# Minibinder variants against an HTH hxlR-type domain-containing protein from Nocardioides

Target sequence: MLLPSDPGRGVFHSRWDIEIIALGLMGECRFGDFQRRLGISRKVLSERLRQLVAEDFFERRLYQARPPRYEYRLTPKGKALRVAIAAMAAWVREWRPGLEDSWLIEPHE

Starting binder sequence: EEYSPETAESLIELLEAFEEFAREMLEETEDEEEAASLEFLLEGLSEMKEVVATKGIDAAEEFVEAFRERARRRRRQ

Predicted starting complex, target first:
């Protein structure tokens, strides 16, 4: 396991919060793509995304009018977290390469 | 680009969460190489928190690249 199930700190209430932000840093922006990558229920993902939007890590954006379809884009606040995520990913990449598939995220910006 | 104080606080909170995770792993590991690797990670996370707090997030991004290079060199040993 790369991260605790409950980080026990402040704004990050679930490991899913950190993993969603990491996927956003990789360029994922659509609900179905997040759900497929994480393998979690629609209910859990919806709750985490709603909270991340409320805390200004993501913004919800309409990208298609008919039918209405939304994206979730990292805000500058959310993008700033790449500093911590990149450091941890660098350590996992160099020490624990077998754990890369579920956690090691390289920022694309 | 100027980040809000809330942004820096959130970044520091995530760094602290990663430190707590690394300390837990260090306490449980019996592998000397893993322990040394975790101590290296903890030192880097601590330095990064100080850079964020004293120099801001833009400076911390430069630190991350230096940290990645140090991690590569360390693995070669």
């Amino acid at each position: 396991m790369l991260l605790p199930s409950d980080p026990g700190r402040g704004v990050f209430h679930s490991r899913w919060d950190i993993e969603i932000i990491a996927l956003g840093l990789m360029g994922e922006c659509r609900f179905g793509d997040f759900q497929r990558r994480l393998g979690i229920s629609r209910k859990v993902l919806s709750e985490r995304l709603r909270q991340l939007v409320a805390e200004d890590f993501f913004e919800r954006r309409l990208y298609q009018a008919r039918p209405p379809r939304y994206e979730y884009r990292l805000t500058p606040k959310g993008k700033a977290l790449r500093v911590a995520i990149a450091a941890m990913a660098a350590w996992v990449r160099e020490w624990r390469p077998g754990l890369e598939d579920s956690w090691l995220i390289e920022p694309h910006e | 680009e100027e980040y809000s104080p809330e942004t820096a606080e959130s970044l520091i909170e995530l760094l602290e969460a990663f430190e707590e995770f690394a300390r837990e792993m260090l306490e449980e590991t019996e592998d000397e190489e893993e322990a040394a690797s975790l101590e290296f990670l903890l030192e880097g996370l601590s330095e990064m928190k100080e850079v964020v707090a004293t120099k801001g997030i833009d400076a911390a991004e430069e630190f991350v690249e230096a940290f990645r290079e140090r991690a590569r060199r360390r693995r070669r040993q």

All structures and outcomes here come from computational prediction, and none has been confirmed by experiment.

## 1. S10L/L14I

The double mutation S10L/L14I in binder helix 1 comes out far behind the starting design in the prediction. The original S10 rests against target F57, and leucine also reaches target V11 and K77. At position 14, isoleucine keeps target F12 and L81 but loses I18 and A84, and binder F18 loses target I18 too. Crowding at position 10 or a poorer hydrophobic fit at 14 could be responsible, but this variant cannot separate them. The starting design remains the parent.

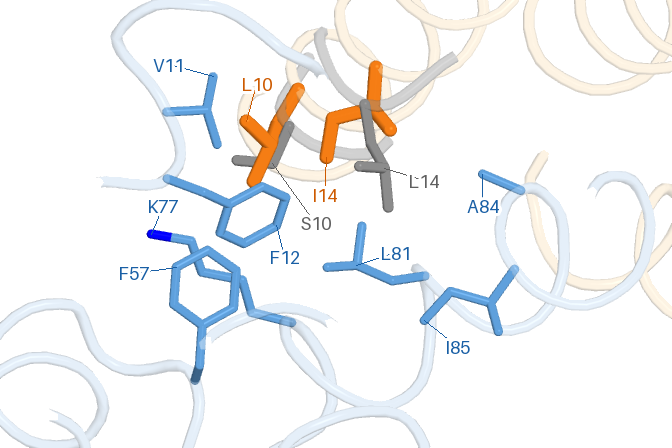
S10L and L14I near target V11, F12, F57, K77, L81, A84 and I85, with old side chains in gray, new ones in orange and target residues in blue. Dashes in these pictures mark polar contacts in a single prediction; the text follows the consensus of the predictions, so the two can differ.

## 2. S10N

With S10N, predicted affinity falls sharply. The variant has no reliable docked structure, so nothing shows what replaces the serine's contact with target F57. Both larger residues tried here, one hydrophobic and one polar, occur in much weaker-scoring variants, which suggests that space is tight. The parent keeps S10.

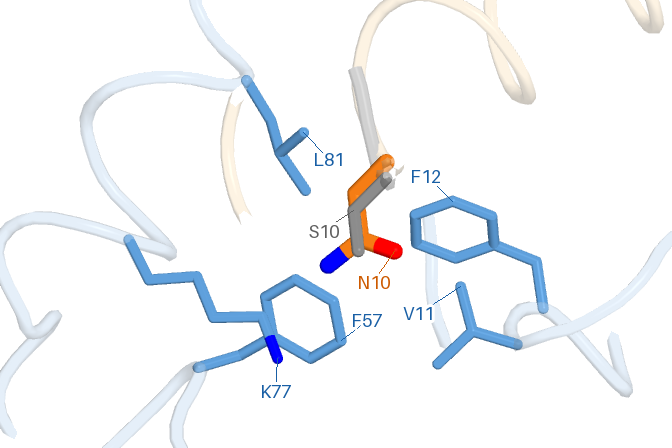
S10N laid onto the parent's pose, beside target V11, F12, F57, K77 and L81.

## 3. F21I

F21I, in binder helix 1, is superior by the score. The phenylalanine only grazes target M1, P4 and M88, whereas isoleucine settles against P4 in the target's N-terminal loop. Binder M25 also gains target W91, and binder A60 and V64 gain target V83 and A87, respectively, although the salt bridge from binder E61 to target R82 is lost. The smaller side chain may let the helices sit more closely on the target. This variant becomes the parent.

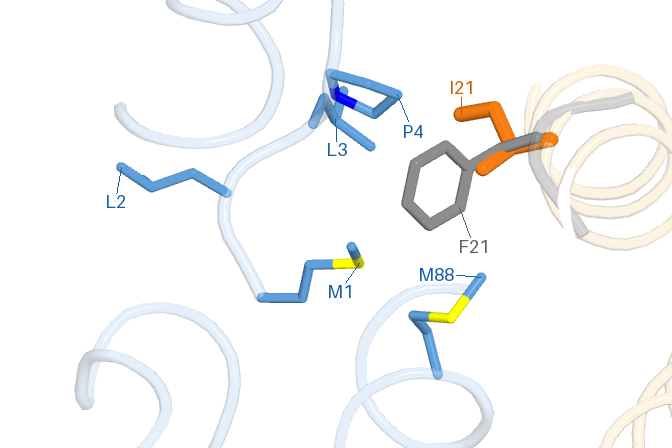
F21I beside target M1, L2, L3, P4 and M88.

## 4. E1M/F67W

Predicted affinity rises with E1M/F67W. At the binder's N-terminus, glutamate hardly reaches target P76, while methionine lies against it, a suitable nonpolar partner for a proline ring. In helix 3, tryptophan covers target A87 as the phenylalanine did. Some packing is lost elsewhere, including binder L11 on target A84. Either mutation could account for the gain, and both are carried forward: the parent is now E1M/F21I/F67W.

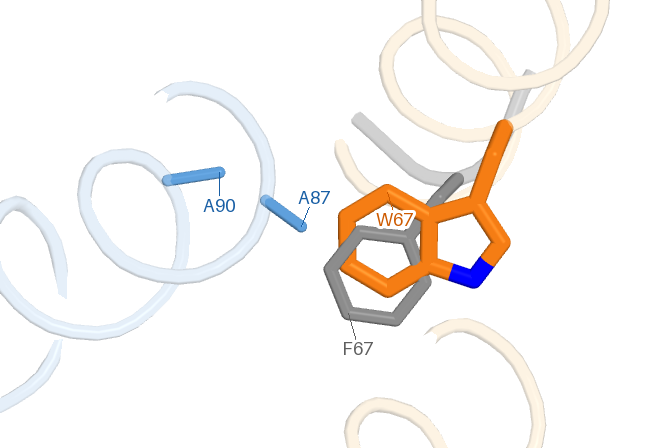
F67W next to target A87 and A90.

## 5. L11A

L11A is far inferior to the parent by the score. From binder helix 1, the leucine fits against L81 and V83 on a target helix, and alanine is too short to do more than brush them. The likely cost is a gap in the hydrophobic center of the interface. Salt bridges appear from binder E6 to target K77 and from binder E61 to target R82, but they do not compensate. L11 stays.

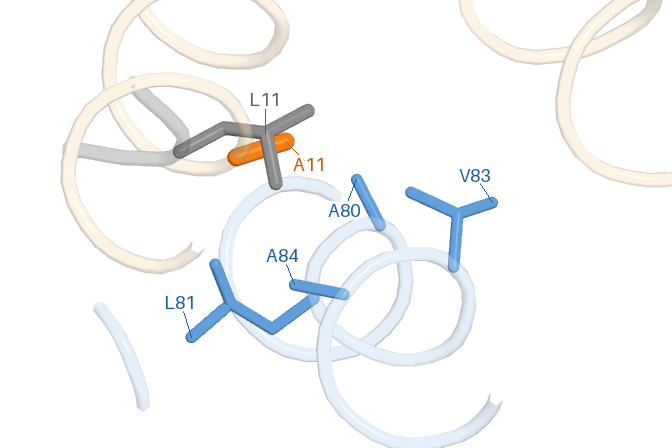
L11A facing target A80, L81, V83 and A84.

## 6. T7D/L38I

The pair T7D/L38I comes out about level with the parent in the prediction. Aspartate in helix 1 lies against target K77 as threonine did, and isoleucine in helix 2 preserves the leucine's contact with target W91. Both positions keep their partners, which is consistent with the flat result. Neither mutation is adopted.

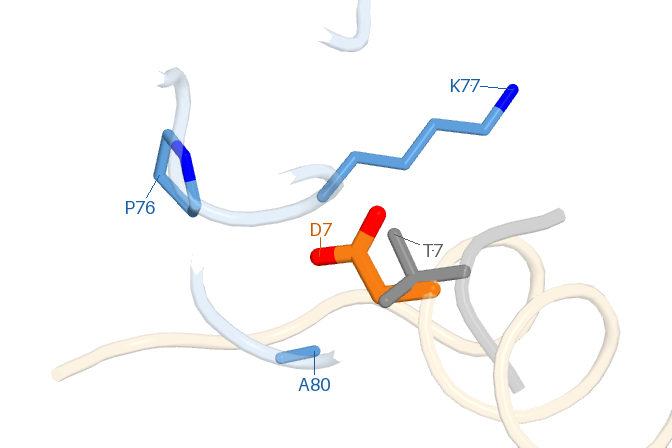
T7D, from the T7D/L38I variant, near target P76, K77 and A80.

## 7. T7D

On its own, T7D leaves predicted affinity essentially unchanged. An acid beside target K77 might be expected to help, but D7 only rests against the lysine, and the salt bridge that appears comes from binder E6. Meanwhile, binder L14 and F18 lose target I85. The similar result with and without L38I implies that this second mutation is also close to neutral. The parent is retained.

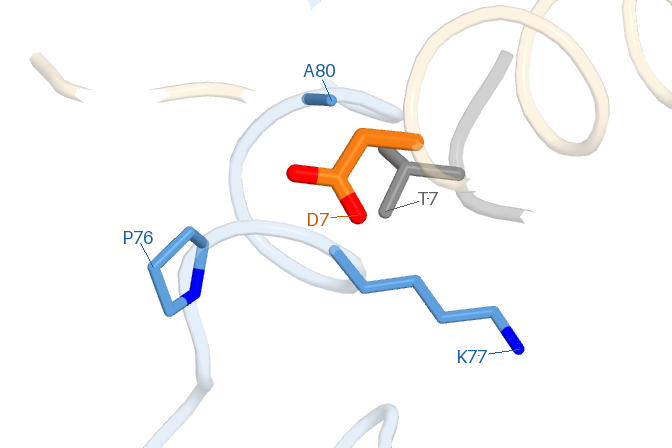
T7D alone, with target P76, K77 and A80.

## 8. T7D/E61M

By the score, T7D/E61M is on a par with the parent. D7 again lies against target K77. In binder helix 3, E61 touches target V83, and methionine extends that contact to A80 and R82. Since T7D alone makes little difference, the broader packing of M61 appears to add little as well. The mutations are not kept.

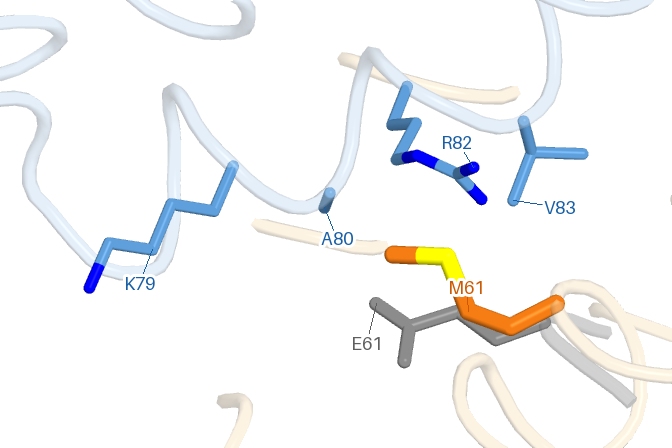
E61M alongside target K79, A80, R82 and V83.

## 9. E6M

E6M, near the start of binder helix 1, comes out far behind in the prediction. No dependable pose is obtained, and the parent's contacts do not explain the loss, since E6 makes only marginal contact with target K77. It does form a salt bridge with that lysine in the starting design and several variants, so its charge may matter. The parent keeps E6.

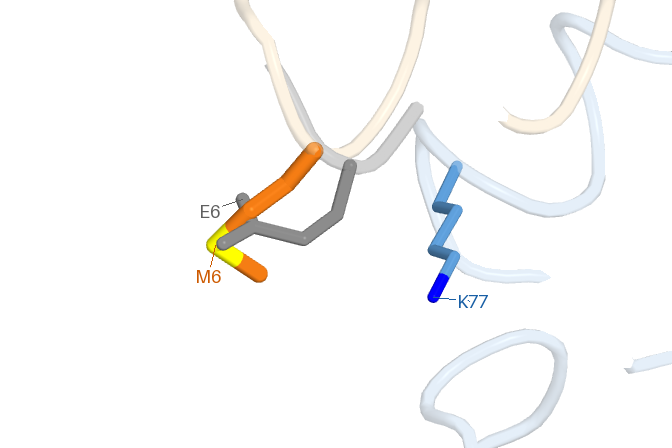
E6M laid onto the parent's pose, near target K77.

## 10. L11A/R74F

Predicted affinity falls with L11A/R74F. Alanine again gives up the leucine's firm contact with target L81 and V83. R74 in binder helix 3 has no consistent partner on the target, while phenylalanine there reaches target W95, as binder F40 now does too. The drop is smaller than for L11A alone, so the added aromatic packing may recover part of the loss. R74F is not tested by itself, and the parent stands.

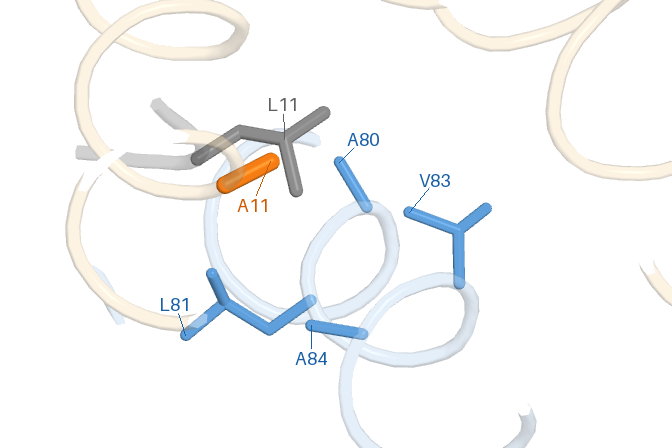
L11A, from the L11A/R74F variant, opposite target A80, L81, V83 and A84.

## 11. E24P/L41F

The E24P/L41F variant is inferior by the score. Binder E24 only skims target S5, and proline makes no lasting contact. In helix 2, phenylalanine meets the same target residues as L41, namely A87, M88 and W91. Along helix 1, binder E13 loses its hydrogen bond to the backbone of target V11, F18 loses target I85, and E20 loses its salt bridge to target R9. Proline may distort that helix, or the ring at 41 may crowd the interface. Both mutations are dropped.

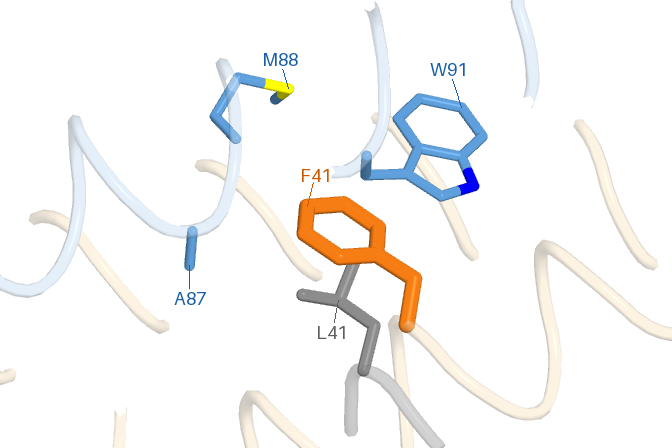
L41F against target A87, M88 and W91.

## 12. R75A

R75A makes no appreciable difference to predicted affinity. Near the end of binder helix 3, alanine touches target E94 just as arginine does. The salt bridge seen here in the starting design is already absent in the parent, which may be why the charge is dispensable. The parent is unchanged.

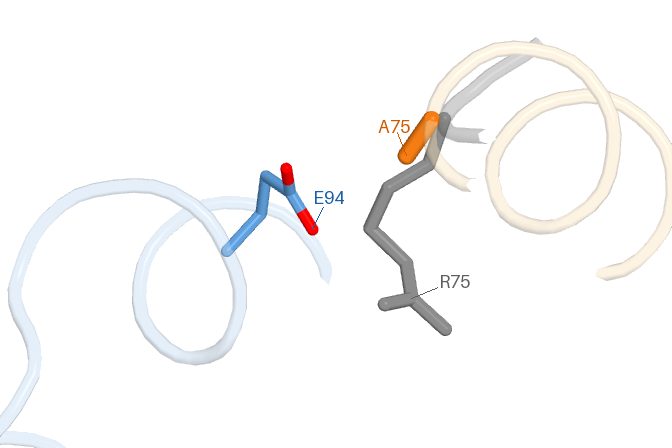
R75A beside target E94.

## 13. I57V

In the prediction, I57V finishes roughly even with the parent. Shortening this helix 3 side chain leaves only a faint contact with target A80, and binder M1 no longer lies on target P76. Neither contact seems essential in this setting. With no gain, I57 stays.

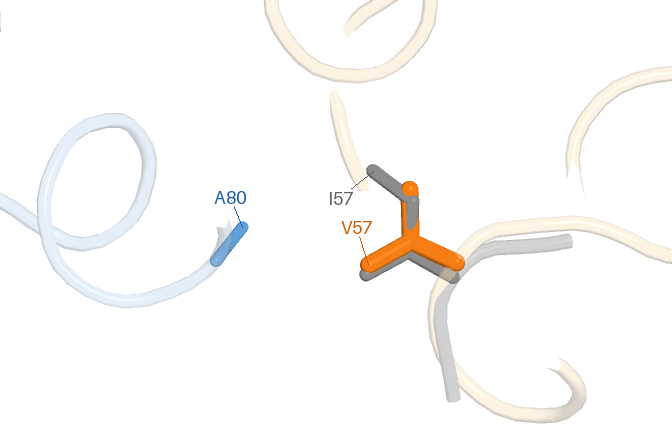
I57V next to target A80.

## 14. L45K

Predicted affinity falls steeply with L45K. The leucine in binder helix 2 has only slight contact with target A87, and the variant cannot be placed on the target with confidence, so direct contacts explain little. Lysine may bring a charge into a nonpolar region or disturb packing among the binder's own helices. L45 is retained.

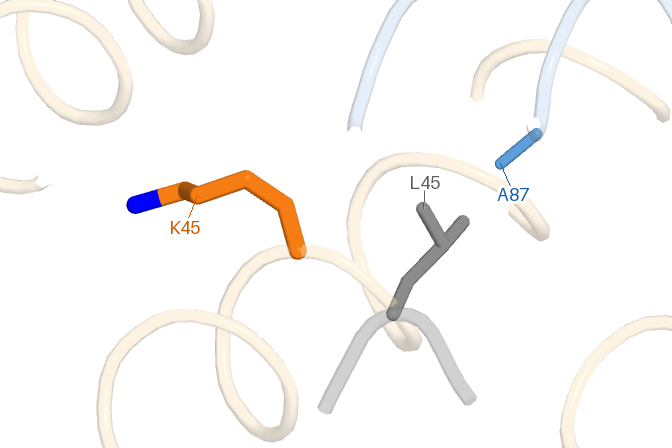
L45K near target A87.

## 15. S37L

By the score, S37L is greatly inferior. From binder helix 2, the serine hydrogen-bonds to target W91 and W95. Leucine still touches W95 and has a backbone hydrogen bond to W91, but it lacks the hydroxyl and loses the bond to W95. Binder M25 also loses W91, and binder E33 and E34 lose their packing on W95. The bulkier side chain probably disrupts a close, partly polar fit around these tryptophans. The parent keeps S37.

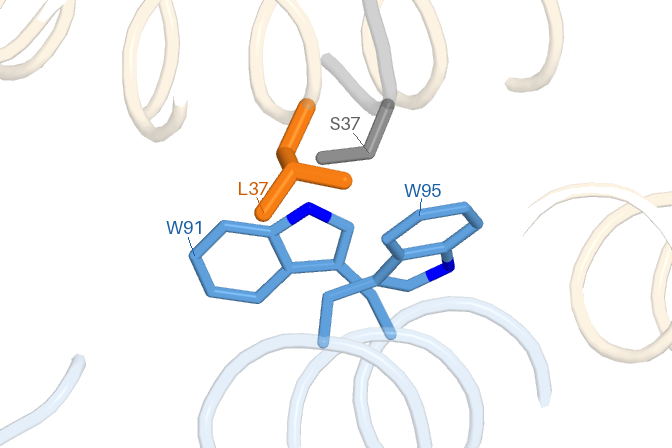
S37L with target W91 and W95.

## 16. L14F

L14F ends up far behind the parent in the prediction. Phenylalanine keeps the leucine's target partners, F12, I18, L81, A84 and I85, and also reaches target I21. However, binder M1 and E33 lose their packing on the target, and binder E13 loses its hydrogen bond to target V11. The ring may be too large for the pocket and shift the binder. Together with the earlier variant containing L14I, this suggests that shape matters here as well as hydrophobicity. L14 stays.

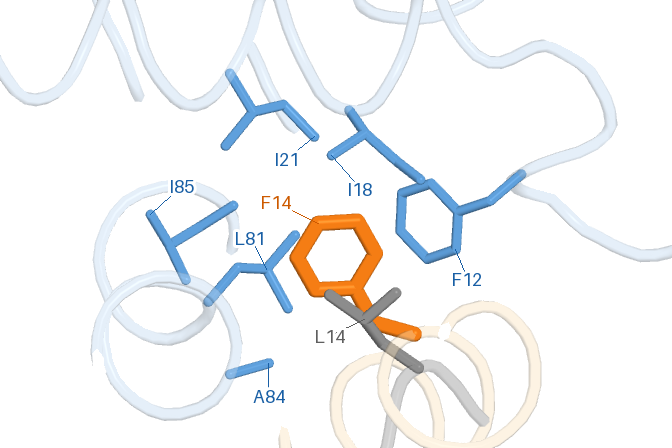
L14F among target F12, I18, I21, L81, A84 and I85.

## The resulting design

The best design is E1M/F21I/F67W, from variant 4. It is far superior to the starting design by the score, and its interface is predicted with confidence.

Final binder sequence: MEYSPETAESLIELLEAFEEIAREMLEETEDEEEAASLEFLLEGLSEMKEVVATKGIDAAEEFVEAWRERARRRRRQ

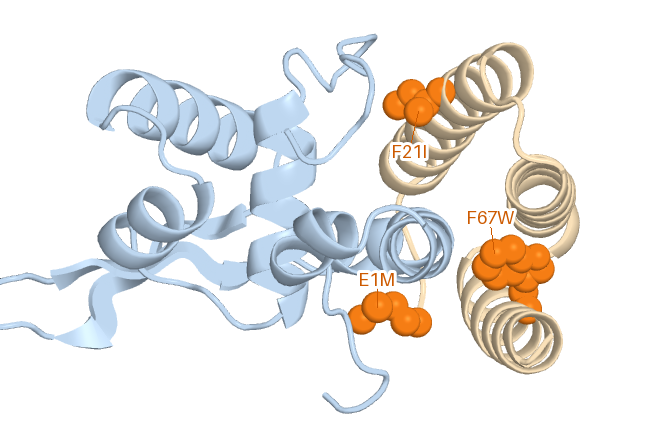
The whole final complex, with the target in pale blue, the binder in pale orange and side chains that differ from the start as orange spheres.

## What the predictions favor

The predictions favor a closely fitted hydrophobic face against the target helix running from L81 to M88. Binder L11 and L14 are central, with leucine the best-scoring choice tried at each. Binder F18, L41, M48 and V64 extend this face in the model, though none is tested alone. Isoleucine is preferred to phenylalanine at binder position 21, against the target's N-terminal loop, and M1 and W67 are favored as a pair.

Small serines suit binder position 10, beside target F57, and position 37, where hydrogen bonds reach target W91 and W95. Binder E6 and L45 are worth keeping despite their slight contacts. Binder positions 7, 38, 57, 61 and 75 tolerate the mutations tried, without a predicted gain.

The changes to avoid are shrinking L11, enlarging L14 or either serine, replacing E6 with methionine, and putting lysine at position 45. E24P/L41F is also disfavored as a pair. Extra contacts or salt bridges do not reliably raise predicted affinity on this target, where the fit of each side chain appears to count for more.